# Side-chain requirements of an antibody Fv directed at ThiS

The site on the Corynebacterium sulfur carrier protein ThiS poses a mixed chemical problem: a binder must accommodate aliphatic side chains on β-strands, neighbouring carboxylates and a glycine-rich tail that offers mostly backbone. All structures and effects described here are computed by a structure predictor, with designs compared on their modelled interfaces, and none is measured.

Target sequence: MKYTLNGEPRTAAGSVTVADVLEEHTGDAAPKGVAVAVNGEVVPASDWSRVIAEGDGLDILIAVQGG

Starting Fv: VH: EVQLVESGGGLVQPGGSLRLSCAASGFTSGIYYMNWVRQAPGKGLEWVGEIRAEFAGGTTHYAESVKGRFTISRDDSKNSLYLQMNSLKTEDTAVYYCARMSFYFLGPGYYVYTFDPWGQGTTVTVSS VL: DIVMTQTPLSLSVTPGQPASISCKSSQSLLSSKGYTALNWVLQKPGQSPQRLIYEVSNRHSGVPDRFSGSGSGTDFTLKISRVEAEDVGVYYCMQILELPTFGQGTKLEIK

Numbering is sequential along each chain. Antibody residues are labelled heavy or light, and unlabelled residues belong to ThiS. Each step mutates the reference, the best design so far, and is judged against it.

## 1. Heavy Thr28Asp

Heavy Thr28, in CDR-H1, hydrogen-bonds to the Gly40 backbone and rests against Val42. With aspartate, predicted binding is weaker. The new residue only grazes both, and heavy Ile31 loses contact with Ala35. A carboxylate probably cannot replace the hydroxyl as a hydrogen-bond donor.

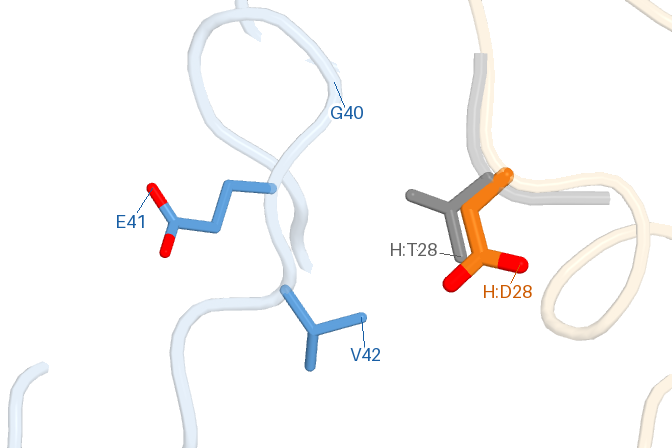
Heavy Thr28Asp, with the old side chain in gray, the new one in orange and target Gly40, Glu41 and Val42 in blue. In every panel, a dashed line is a polar contact in that particular model; the text follows the consensus of the predictions, so the two can differ.

## 2. Heavy Tyr32Ala

Heavy Tyr32, in CDR-H1, hydrogen-bonds to Asp59 and lies against it and Leu61. Truncation to alanine is expected to hurt. Only a faint contact with Leu61 survives. Gains elsewhere, including backbone hydrogen bonds to Gly40 and Glu8, apparently do not make up for the missing phenol.

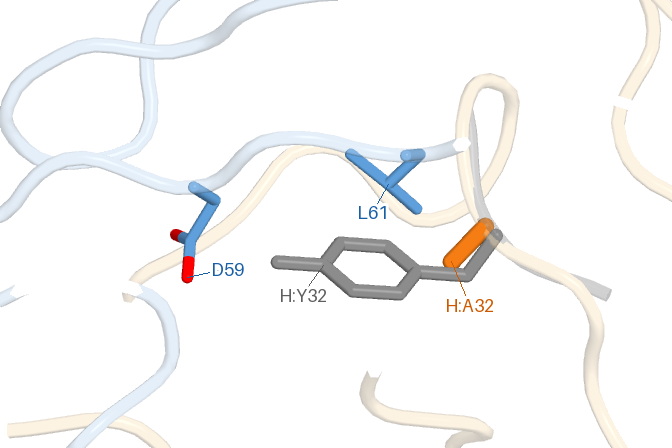
Heavy Tyr32Ala beside target Asp59 and Leu61.

## 3. Heavy Phe105Ser

In CDR-H3, heavy Phe105 sits among Leu5, His25, Ile60 and Ile62. The serine variant is far less likely to bind, by the model. No reliable complex emerges, so its contacts are unknown, but a small polar residue would presumably leave this largely hydrophobic patch uncovered.

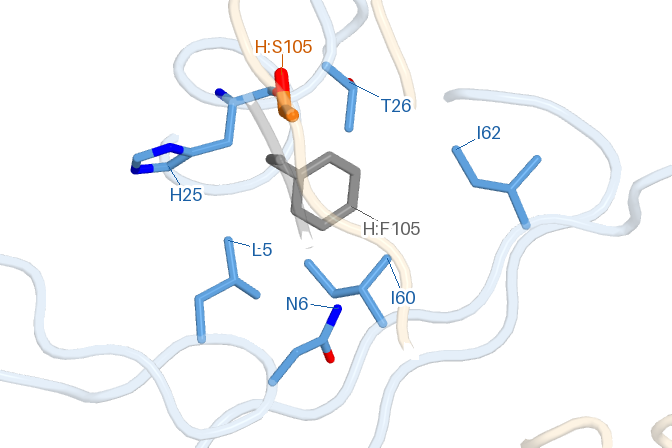
Heavy Phe105Ser with target residues including Leu5, His25, Ile60 and Ile62.

## 4. Heavy Ala56Arg

Heavy Ala56, in CDR-H2, touches Ala63. Arginine is predicted to weaken binding greatly. The model cannot place the antibody with confidence, possibly because a long, charged side chain does not fit where a methyl group meets the target.

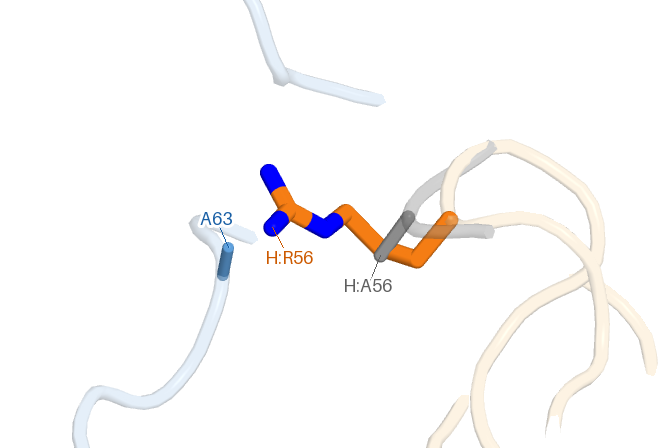
Heavy Ala56Arg next to target Ala63.

## 5. Light Leu99Phe

Light Leu99, in CDR-L3, has no consistent contact with ThiS. Predicted binding is stronger with phenylalanine, and this variant becomes the reference. The ring lies against Gly66 and Gly67, while heavy Ile31 loses Ala35. Glycines leave their backbone exposed, which may suit a flat aromatic face.

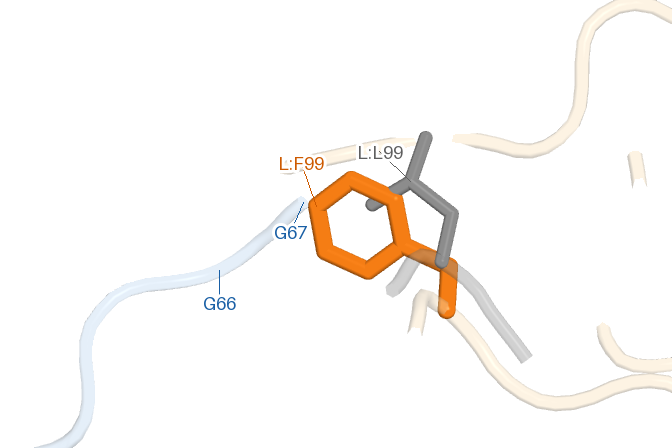
Light Leu99Phe with target Gly66 and Gly67.

## 6. Heavy Ser102Met

Heavy Ser102, in CDR-H3, lacks a stable target partner. Methionine is superior by the score and is carried forward. It reaches Asn6, although light Phe99 loses Gly66. The longer, flexible side chain probably fills space that serine cannot span.

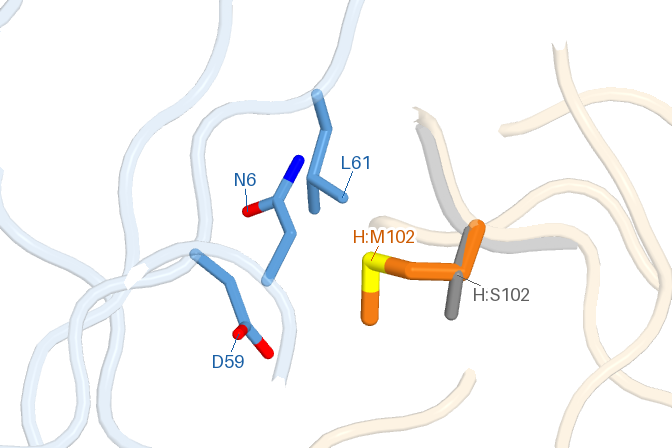
Heavy Ser102Met near target Asn6, Asp59 and Leu61.

## 7. Heavy Met102His

The newly introduced heavy Met102 leans on Asn6. Its mutation to histidine is predicted to weaken binding, so methionine stays. Histidine keeps the contact and adds a hydrogen bond to the Asn6 backbone, and contacts with Val64 and Gly66 appear elsewhere. However, the salt bridge from light Arg51 to Glu8 disappears, as does the contact of heavy Ile31 with Val42. These losses, or the cost of desolvating an imidazole, may outweigh the gains.

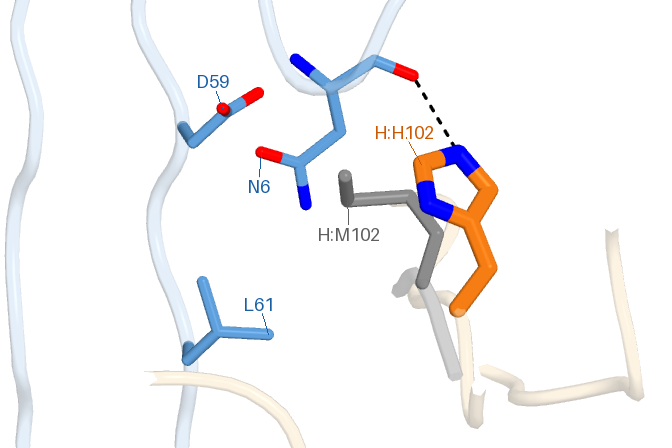
Heavy Met102His near target Asn6, Asp59 and Leu61.

## 8. Heavy Ile31Ala

Heavy Ile31, in CDR-H1, contacts Val42 and Leu61 in the reference. Alanine is expected to help and is retained. It hardly reaches either residue, but light Glu98 now meets Gly67 and light Phe99 regains Gly66. Removing bulk may let the Fv settle closer to the tail, since the local contacts alone do not explain the gain.

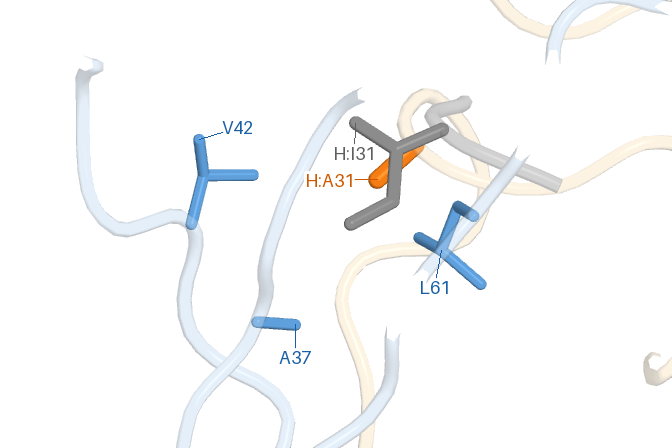
Heavy Ile31Ala with target Ala37, Val42 and Leu61.

## 9. Heavy Tyr32Leu

Leucine replaces heavy Tyr32, the partner of Asp59 and Leu61. Predicted binding is much weaker, and the model finds no dependable arrangement of the complex. Hydrophobicity alone seems insufficient, as leucine offers neither a flat ring nor a hydroxyl for Asp59.

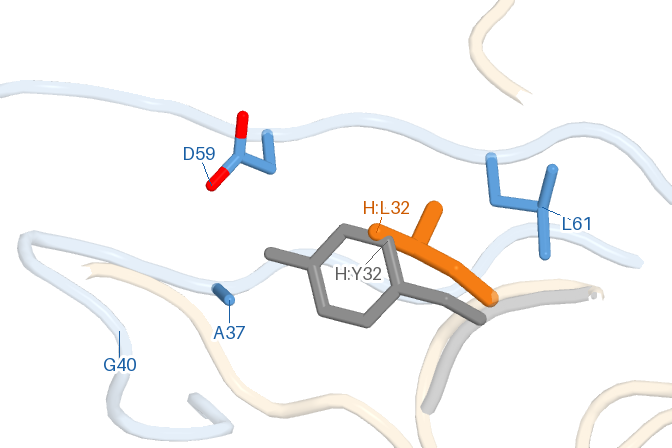
Heavy Tyr32Leu with target Ala37, Gly40, Asp59 and Leu61.

## 10. Heavy Arg52Ser

Heavy Arg52, in CDR-H2, hydrogen-bonds to the Val64 backbone. Serine leaves predicted binding about the same, and the reference stands. It makes no lasting contact, and light Glu98 loses Gly67. The arginine's bond may be worth little more than the bonds to water that it replaces.

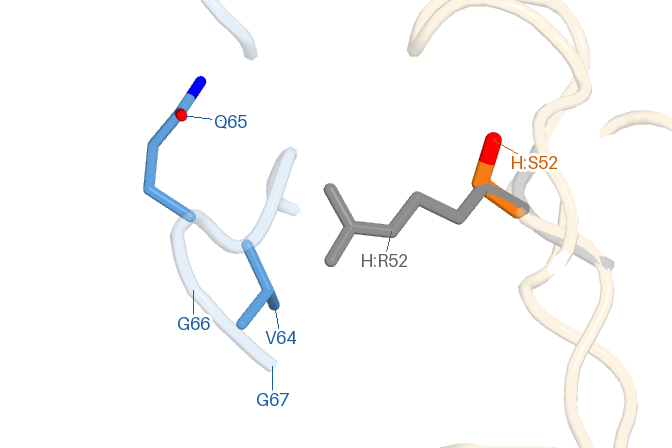
Heavy Arg52Ser alongside target Val64 to Gly67.

## 11. Light His60Ile

Light His60, in CDR-L2, only brushes Glu8. Isoleucine is roughly equivalent by the score and is not adopted. Its contact with Glu8 is just as marginal, which suggests a peripheral position.

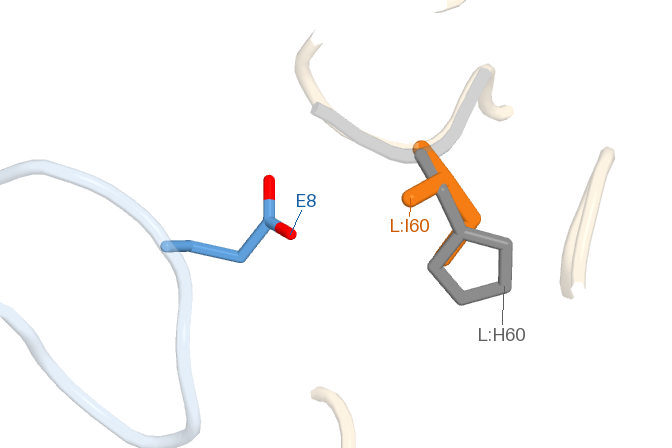
Light His60Ile near target Glu8.

## 12. Light Leu97Tyr

Light Leu97, in CDR-L3, makes a glancing contact with Gly67. Tyrosine is expected neither to help nor to hurt, so leucine remains. The ring likewise skims Gly67, and heavy Tyr111 loses a Val64 contact present in the reference. This position seems too remote for an aromatic residue to cover the tail.

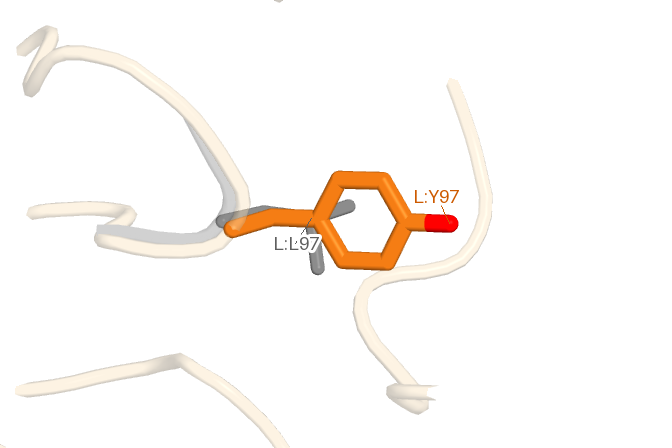
Light Leu97Tyr, with no target residue close enough to be drawn.

## 13. Heavy Phe103Leu

Heavy Phe103, in CDR-H3, contacts Leu61, Ile62 and Val64, and its backbone hydrogen-bonds to Asn6. Leucine is far inferior by the score. It preserves these interactions except that with Val64. Heavy Tyr111 also loses Val64, and Glu8 loses both its salt bridge to light Arg51 and its hydrogen bond to the light Ser61 backbone. Heavy Tyr113 picks up Ile62 and Val64, apparently without compensating. The phenyl ring may therefore help position the wider interface.

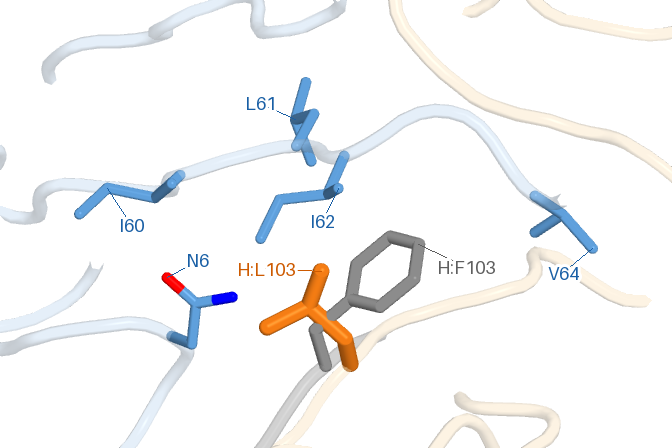
Heavy Phe103Leu with target Asn6, Ile60, Leu61, Ile62 and Val64.

## 14. Heavy Tyr33Asn

Heavy Tyr33, in CDR-H1, lies against Ala63 and Val64 and hydrogen-bonds to the Val64 backbone. By the model, the asparagine variant is about as likely to bind, and the reference is unchanged. Asparagine scarcely reaches Val64, and heavy Tyr111, light Glu98 and light Phe99 lose Val64, Gly67 and Gly66, respectively. The contacts do not explain this tolerance.

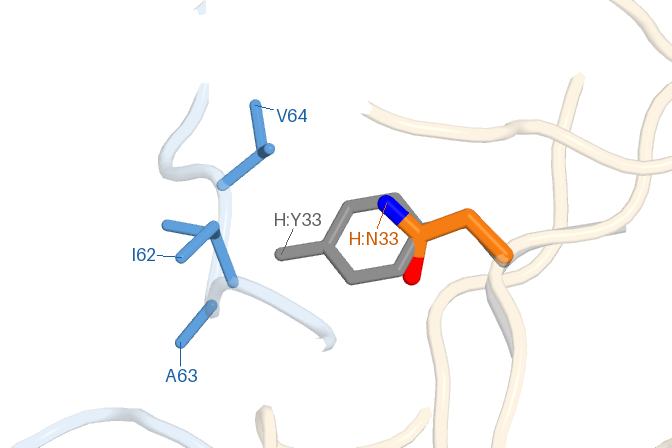
Heavy Tyr33Asn beside target Ile62, Ala63 and Val64.

## 15. Light Ser61Ile

Light Ser61, in CDR-L2, hydrogen-bonds through its backbone to Glu8. Predicted binding is similar with isoleucine, which is not kept. The new residue touches Pro9 and heavy Met101 gains Val64, while the light Arg51 salt bridge is lost. Nonpolar gains may offset polar losses.

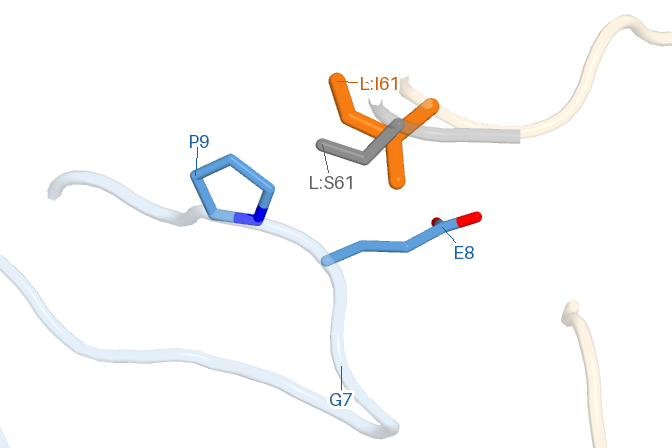
Light Ser61Ile with target Gly7, Glu8 and Pro9.

## 16. Heavy Tyr33Glu

This mutation puts a carboxylate where heavy Tyr33 meets Ala63 and Val64. It is predicted to have little effect on binding, and tyrosine stays. Glutamate holds no persistent contact, heavy Tyr111 loses Val64 and light Glu98 loses Gly67. Together with step 14, this suggests that the tyrosine contributes less than its contacts imply.

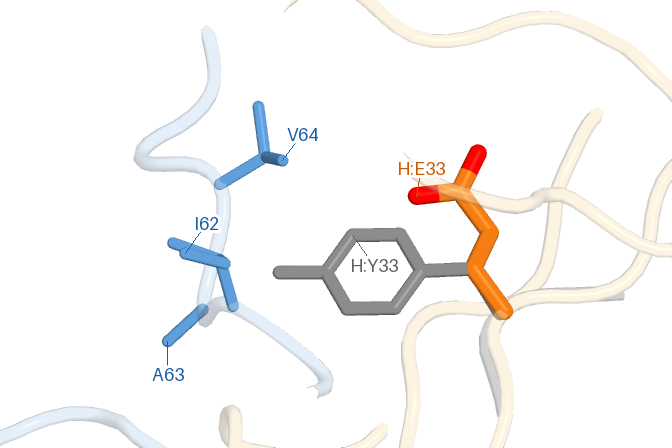
Heavy Tyr33Glu beside target Ile62, Ala63 and Val64.

## 17. Heavy Tyr32Thr

Threonine takes the place of heavy Tyr32, which bonds to Asp59 and covers Leu61. The model makes this variant much less likely to bind and yields no trustworthy geometry. Threonine's hydroxyl probably sits too near the backbone to reach Asp59. All the replacements tried here point to a need for tyrosine's reach and ring, although the milder penalty for alanine is unexplained.

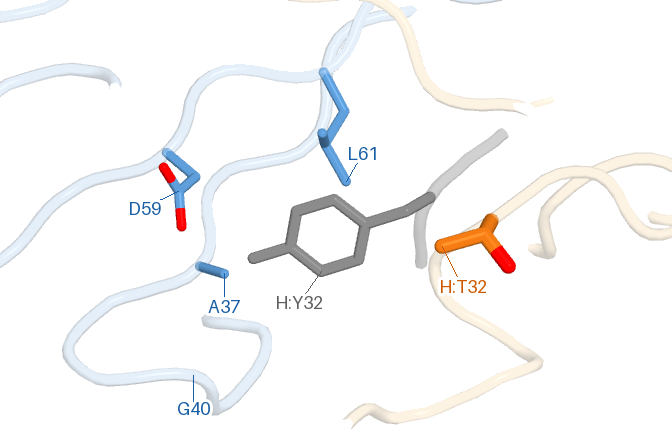
Heavy Tyr32Thr with target Ala37, Gly40, Asp59 and Leu61.

## 18. Light Leu97Gln

Light Leu97, at the fringe of Gly67, becomes glutamine. The variant is comparable by the score and is not adopted. Glutamine has no regular target contact, consistent with a position largely outside the interface.

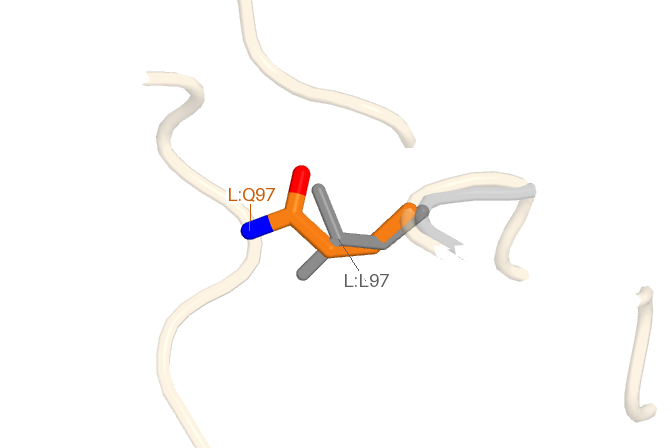
Light Leu97Gln, with no target residue near enough to appear.

## Final design and site preferences

The best design combines light Leu99Phe with heavy Ile31Ala/Ser102Met. Its predicted binding is far stronger than that of the starting Fv, and its interface is modelled with confidence.

Final Fv: VH: EVQLVESGGGLVQPGGSLRLSCAASGFTSGAYYMNWVRQAPGKGLEWVGEIRAEFAGGTTHYAESVKGRFTISRDDSKNSLYLQMNSLKTEDTAVYYCARMMFYFLGPGYYVYTFDPWGQGTTVTVSS VL: DIVMTQTPLSLSVTPGQPASISCKSSQSLLSSKGYTALNWVLQKPGQSPQRLIYEVSNRHSGVPDRFSGSGSGTDFTLKISRVEAEDVGVYYCMQILEFPTFGQGTKLEIK

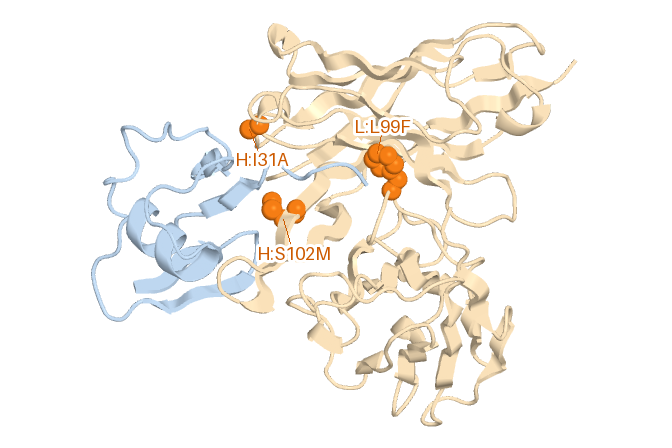
The final complex, with ThiS in pale blue, the Fv in pale orange and the side chains that differ from the start as orange spheres.

The predictions favor aromatic residues over the target's strands: phenylalanine at heavy 103 and 105 for the hydrophobic surface around Ile62, and tyrosine at heavy 32 to cover Leu61 while bonding to Asp59. Heavy Phe55 also spans a broad patch, but its importance is untested. Around this core, the model prefers phenylalanine at light 99 against the terminal glycines, methionine at heavy 102 beside Asn6 and Asp59, alanine at heavy 31 and 56, and threonine at heavy 28.

Heavy 33 and 52 and light 60, 61 and 97 tolerate the substitutions tried, even where a hydrogen bond is lost. The predictions argue against shrinking the core aromatics, even to leucine at heavy 32 or 103, and against aspartate at heavy 28, arginine at heavy 56 or histidine in place of methionine at heavy 102.